Designing a minibinder against a SpoIIAA-like protein from Comamonas

The starting design is a 64-residue, three-helix minibinder that sits against a largely helical face of the target, a SpoIIAA-like protein from Comamonas. All structures here are computed, as is every verdict on whether a change helps, hurts or maintains binding; nothing is measured.

Target sequence: MTCDLQRWPLVRSVYDQAMDLQHYSSQLDNWALWLARKEPFALLRIYRSAAALQHPEGSAPLAKAWLQNTVPRLKGAVMAMATVVPASEYETLKQFPAGKLLGINAELFVEEAEAMDWLTAQMAAYAAQH

Starting design: SDIEELEKFLNMPDKEKQLKIFLAPFGFDPDKKPTKDQLDLVDFAIEMLKERLEELKEEDAARQ

In silico complex, binder last:
């Protein structure tokens, strides 16, 4: 997993392979670091393989804690979130109401270019309102 | 509408399918029996979505 902050307020994360529990936990901790900047940001998440979507044994309690502690802080902080997944995973993942769970403007894509176009428009709309 | 979409998902009659849809974004194998911790996570997420649905309904009512 790589995370690029050079284009803040755009945060770009790339996931190439399955993570062990420690890397999974570090991924979740990154949200706290981004939120601590106290500046609204947009998130582009890119999963390059189905294996990269797999979470390690023991991840469920960490995900639950993250939902409890982090999701209430996302509204007003996350301009939008675009997630890019392999085409093979798209139909299953699009059925889950991720944006409603997190309380943010979120969309799912199979192409990075389309995700980036959408995200750019959402960042512009956010700036127009604030 | 967001209310209709969320109600459709939460009231899905096939609860086994609903569970598998929840397990996918957390990267769990849908062919394995979910662990107690995975079920606890799903239960918590369902309650969060129910709260979100009530918030959306309150917002919609305030606009009328």
């Amino acid at each position: 997993m790589t995370c690029d902050l050079q284009r803040w307020p755009l945060v770009r994360s790339v996931y190439d392979q399955a993570m062990d529990l420690q890397h999974y936990s570090s991924q979740l901790d990154n949200w706290a670091l981004w939120l601590a900047r106290k500046e609204p940001f947009a998130l582009l998440r890119i999963y390059r393989s189905a294996a990269a979507l797999q979470h390690p044994e023991g991840s469920a309690p960490l995900a639950k804690a993250w939902l409890q502690n982090t999701v209430p802080r996302l509204k007003g902080a996350v301009m939008a979130m675009a997630t890019v997944v392999p085409a093979s995973e798209y139909e299953t993942l699009k059925q889950f109401p991720a944006g409603k769970l997190l309380g943010i403007n979120a969309e799912l894509f199979v192409e990075e270019a389309e995700a980036m176009d959408w995200l750019t428009a959402q960042m512009a709309a956010y700036a127009a309102q604030h | 509408s967001d209310i209709e979409e969320l109600e459709k998902f939460l009231n899905m009659p096939d609860k086994e399918k609903q569970l598998k849809i929840f397990l996918a974004p957390f990267g769990f194998d849908p062919d394995k029996k979910p662990t107690k911790d995975q079920l606890d996570l799903v239960d918590f997420a369902i309650e969060m979505l129910k709260e979100r649905l009530e918030e959306l309904k309150e917002e919609d009512a305030a606009r009328q």

Binder helix 3 supplies much of the interface, laying L41, F44, A45, M48 and L49 along the target's A60, A63, K64, L67, V71 and L101. On helix 2, I21, F22 and P25 gather around target F96, while the backbones of F26 and G27 hydrogen-bond to target H55. From helix 1, F9 rests on target P97 and D2 forms a salt bridge with target K100. Each variant is built on and compared with the baseline, meaning the best design so far.

1. L6E is predicted to weaken binding. On helix 1, the leucine only grazes target P97 and K100. The glutamate lies against K100 but forms no salt bridge, so the charge may bring too little to repay the loss of a hydrophobic side chain.

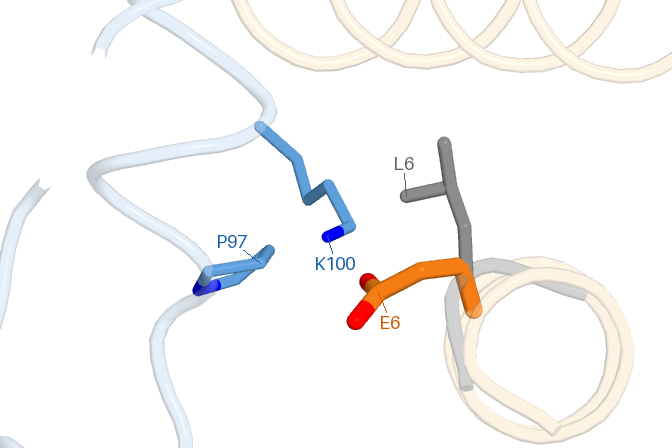
L6E near target P97 and K100, with the old side chain gray, the new one orange and target residues blue. Here and below, any dashes link polar atoms that lie close in one sampled model; the discussion ignores those that don't recur across predictions.

2. L56Q leaves predicted binding about the same. Near the end of helix 3, the leucine's faint contact with target K100 disappears, while binder R52 gains a hydrogen bond to the backbone of target L101. This peripheral position seems able to take a polar residue. The baseline stays.

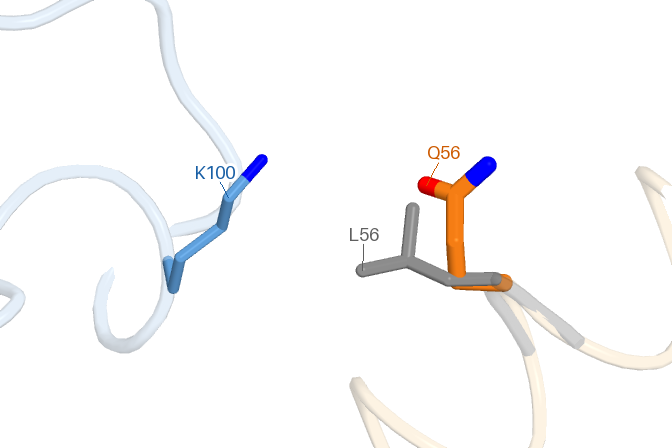
L56Q beside target K100.

3. L6A with L56F is computed to be unfavorable. A6 sits against target P97 and K100, and both F56 and binder L53 meet K100. Binder F9 also reaches target F96, but D2 loses its salt bridge to K100. That loss or the smaller side chain at position 6 could outweigh the added packing; the two changes cannot be separated here.

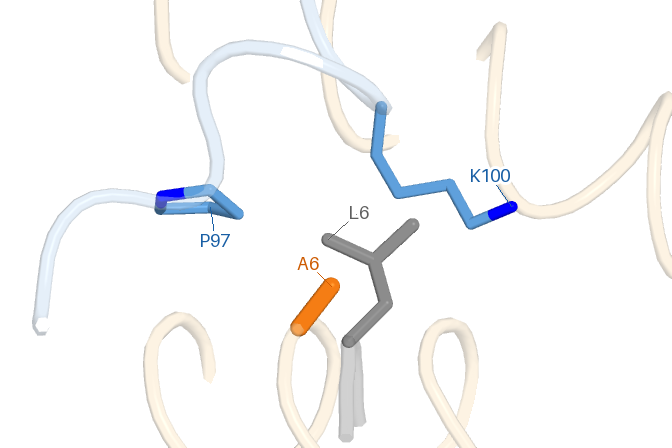
L6A with target P97 and K100.

4. D37F has little effect on predicted binding and is not kept. Early in helix 3, aspartate and phenylalanine both lean on target P61. An aromatic ring can stack well on proline, but this one finds no additional partner.

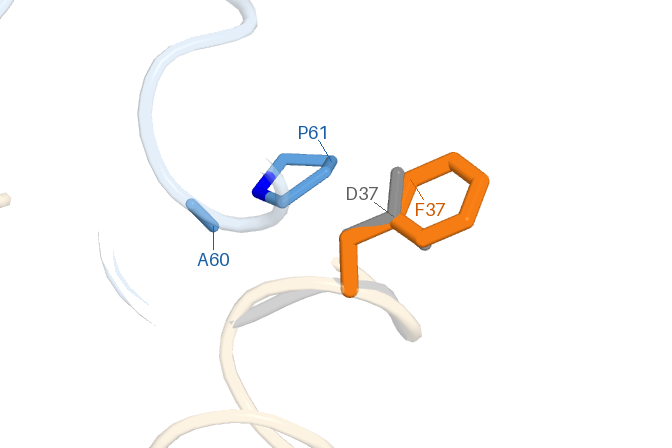
D37F near target A60 and P61.

5. G27T is computed to be roughly neutral. The glycine, in the loop after helix 2, makes a backbone-to-backbone hydrogen bond with target H55, whereas threonine only brushes target Q54 and H55. Binder F26 also loses its bond to H55, and F28 leaves target A60. These losses do not account for the steady result, and suggest the bonds are dispensable. Glycine remains.

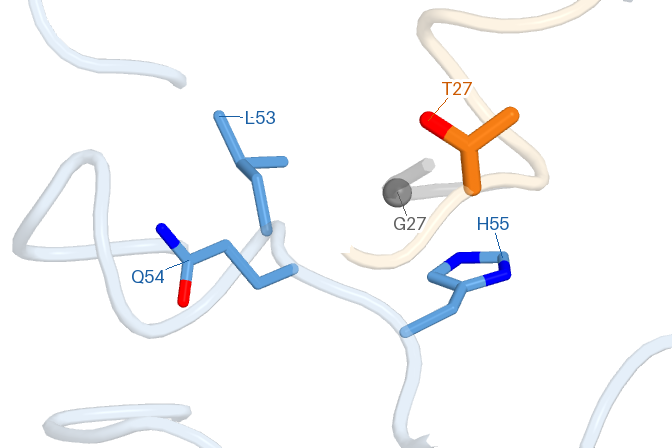
G27T alongside target L53, Q54 and H55.

6. With M48I, predicted binding is essentially unchanged. From the middle of helix 3, methionine spans target L67, V71 and L101. The shorter, branched isoleucine no longer reaches V71, but covering the leucines appears sufficient. The baseline keeps methionine.

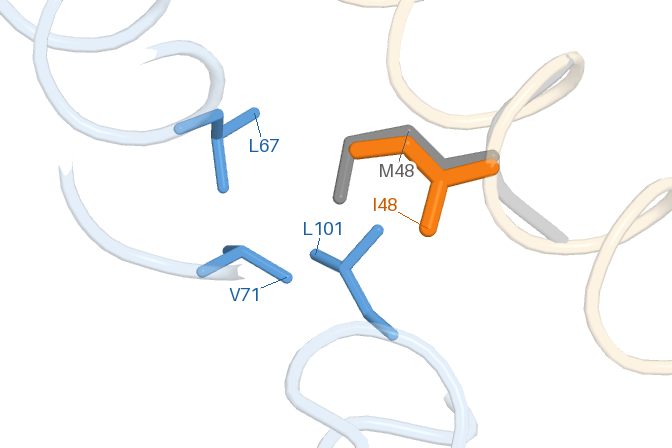
M48I facing target L67, V71 and L101.

7. L6F, F9M and F26Y together are computed to make little difference. F6 lies on target K100, which binder D2 no longer packs against, and M9 takes over the contact with target P97. Y26 retains target A63 and a backbone bond to H55, and now also rests against that histidine. All the replacements keep substantial nonpolar surface, which may be why the set is tolerated. None is carried forward.

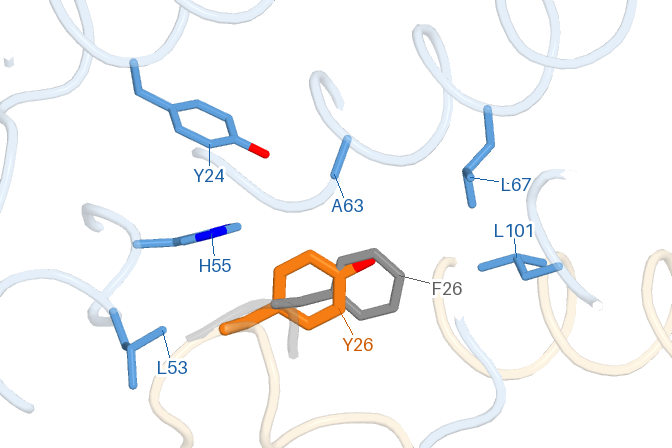
F26Y among target Y24, L53, H55, A63, L67 and L101.

8. F28V preserves predicted binding, more or less. The loop phenylalanine touches target A60, while valine makes no lasting contact and binder F26 settles against target H55. The ring at position 28 seems to add little that cannot be made up nearby. The baseline is unchanged.

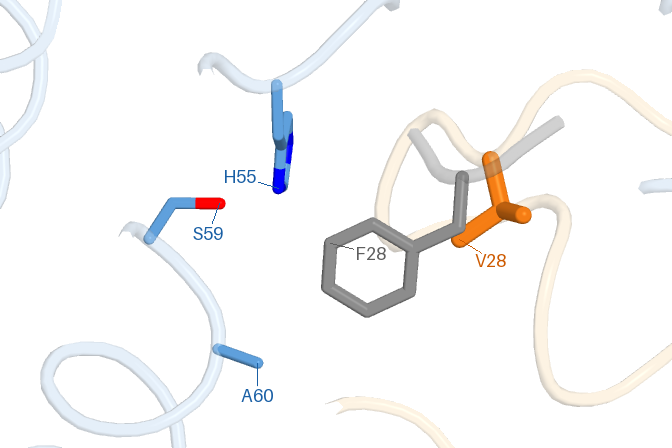
F28V near target H55, S59 and A60.

9. P25V, G27K and L41N are predicted to weaken binding greatly. V25 keeps the proline's contacts with target L93 and F96. K27 retains the backbone bond to target H55 and spreads over target Y47, L53, Q54 and H55, but brings its positive charge close to target R45. N41 hydrogen-bonds to the backbone of target A60 and K64 while giving up A63. Elsewhere, binder F9 and L49 reach target F96, and K17 bonds to target Q95. Charge repulsion and a polar group in a hydrophobic position are plausible costs that these gains fail to cover, though neither is tested alone.

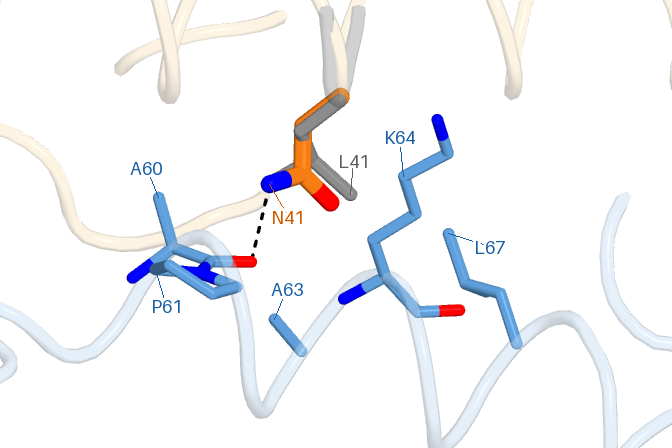
L41N with target A60, P61, A63, K64 and L67.

10. F22M, F28M and F44W leave predicted binding close to the baseline and are dropped. M22 still meets target F96, while M28 loses target A60. On helix 3, W44 covers the same target K64, L67 and Q68 as phenylalanine, and binder M48 slips off L67. The larger ring apparently fits without finding anything new.

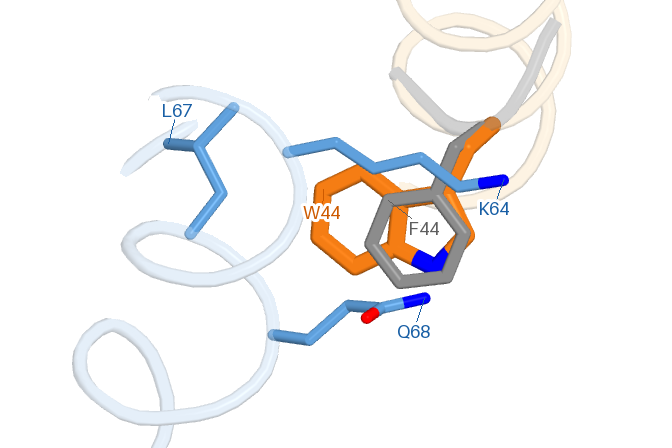
F44W against target K64, L67 and Q68.

11. For L6S, F26L and L41F, predicted binding is weaker. S6 barely reaches target K100. L26 trades target A63 and the H55 hydrogen bond for A60, and F41 shifts from target A60 toward L67. Binder P25 picks up a backbone bond to H55 but leaves target L93, and F28 loses A60. Another polar residue at position 6 may contribute, as may the rearranged packing.

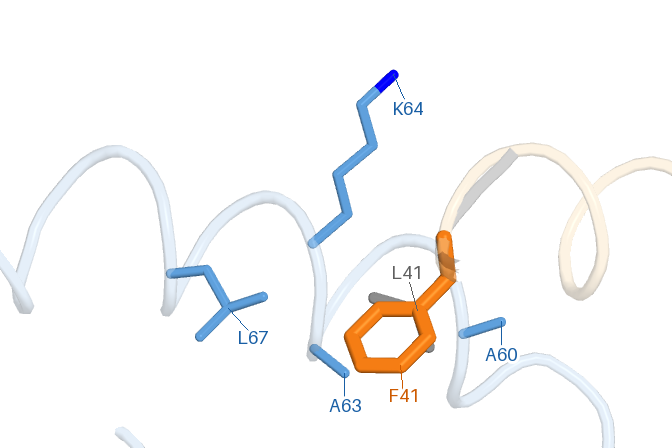
L41F with target A60, A63, K64 and L67.

12. T35S is computed to be about neutral and is not adopted. Neither residue has a lasting target contact from this spot just before helix 3, and both carry a hydroxyl suited to capping a helix.

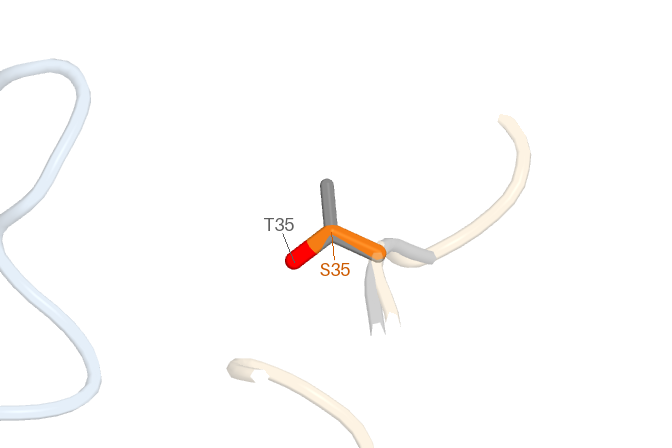
T35S, with no target residue close enough to be drawn.

13. A24I, F44L and K50E are predicted to strengthen binding, and become the baseline. On helix 2, alanine only skims target T92 and L93, whereas isoleucine sits firmly against T92, although neighboring P25 loses L93. L44 holds target K64, L67 and Q68, so that patch does not appear to need a ring. Position 50 makes no steady contact with either charge. Fuller packing at 24 is an attractive explanation, but credit belongs to the set.

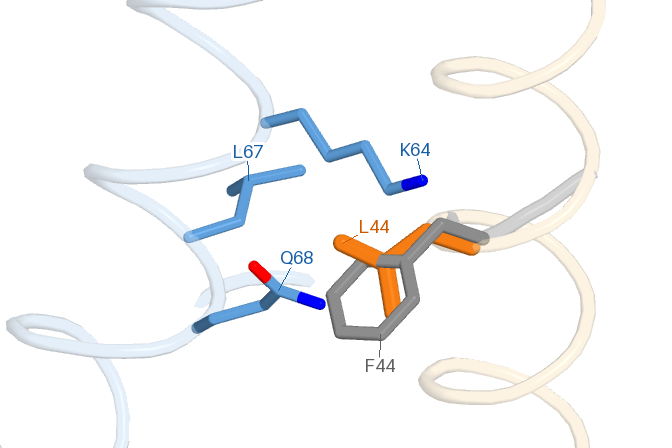
F44L against target K64, L67 and Q68.

14. I46A is computed to be favorable and is carried forward. This helix 3 position has no stable target contact before or after. However, binder F9 now reaches target F96, I24 reaches target L93, and L41 reaches target L67. The effect is presumably indirect, with the smaller side chain perhaps letting the helices settle differently.

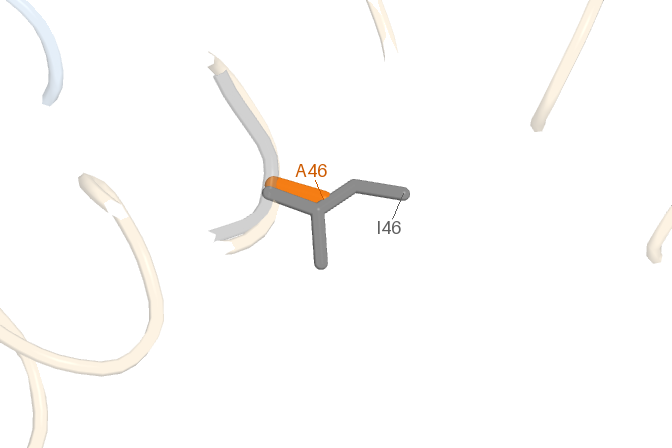
I46A, with no target residue near enough to show.

15. With L6H, F9W and G27Q, predicted binding is much weaker. H6 moves from target P97 to K100, and W9 keeps P97 but loses target F96. Q27 lies along target Q54 and H55 without the glycine's backbone bond. Binder E5 gains a salt bridge to K100, while D2, I24 and F26 lose packing against target K100, L93 and L67, respectively. Lost hydrophobic contact may be the main cost. The missing hydrogen bond is a less convincing cause, since G27T loses it with little effect.

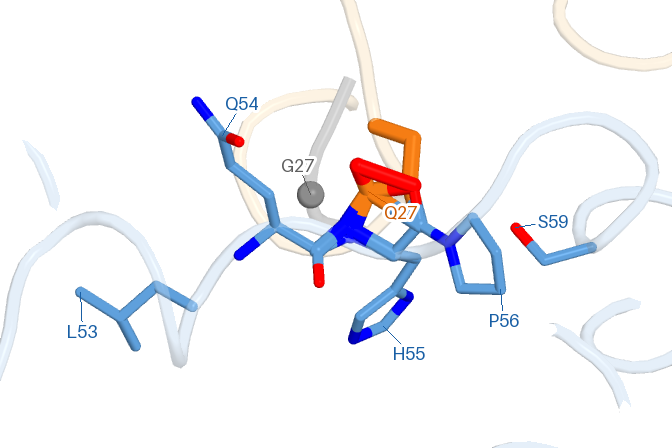
G27Q alongside target L53, Q54, H55, P56 and S59.

16. K8G with P25A is predicted to strengthen binding, and both join the baseline. Position 8 on helix 1 makes no steady target contact either way, and A25 touches target F96 as proline did. Binder L6 gains target K100, while L49 loses F96. These contacts do not explain the gain well. Alanine may suit helix 2 better than proline, but the change is not tested alone.

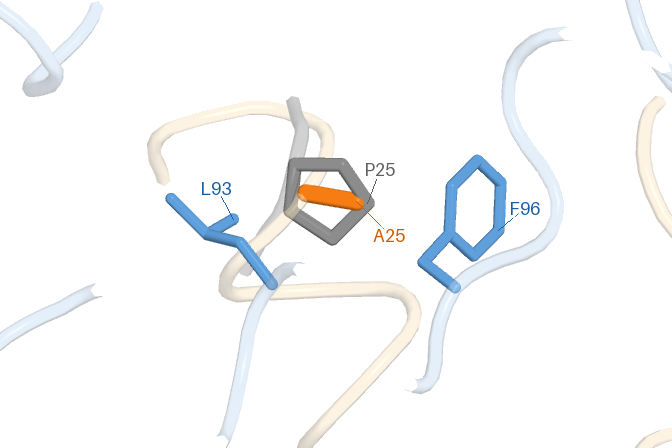
P25A beside target L93 and F96.

The best design overall is variant 16, which carries K8G, A24I, P25A, F44L, I46A and K50E. Its predicted binding is much stronger than that of the starting design, and its interface is modelled with confidence.

Final design: SDIEELEGFLNMPDKEKQLKIFLIAFGFDPDKKPTKDQLDLVDLAAEMLEERLEELKEEDAARQ

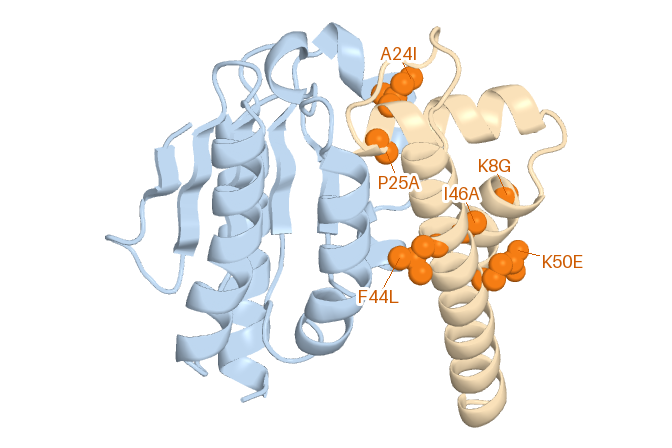
The final complex, with the target pale blue, the binder pale orange and side chains that differ from the start as orange spheres.

The predictions favor a mostly hydrophobic interface. Binder L41, L44, A45, M48 and L49 cover the target surface from A60 through V71 and across to L101, helped by F26. Leucine is enough at 44, and isoleucine can stand in at 48. Binder F9, I21, F22 and A25 surround target F96, with I24 against target T92. The best design also has alanine at 46, away from the target, and D2 paired with target K100.

Near target P97 and K100, the predictions favor a sizable hydrophobic residue at binder position 6: every variant with a small or polar one does worse, though only glutamate is tested alone. Glycine or threonine suits position 27. Long polar side chains there, especially a positive one near target R45, and asparagine at 41 appear only in strongly unfavorable combinations, so they are best avoided even though their separate effects are unknown. Extra aromatic bulk at 37, 44 or 56 brings no evident predicted gain.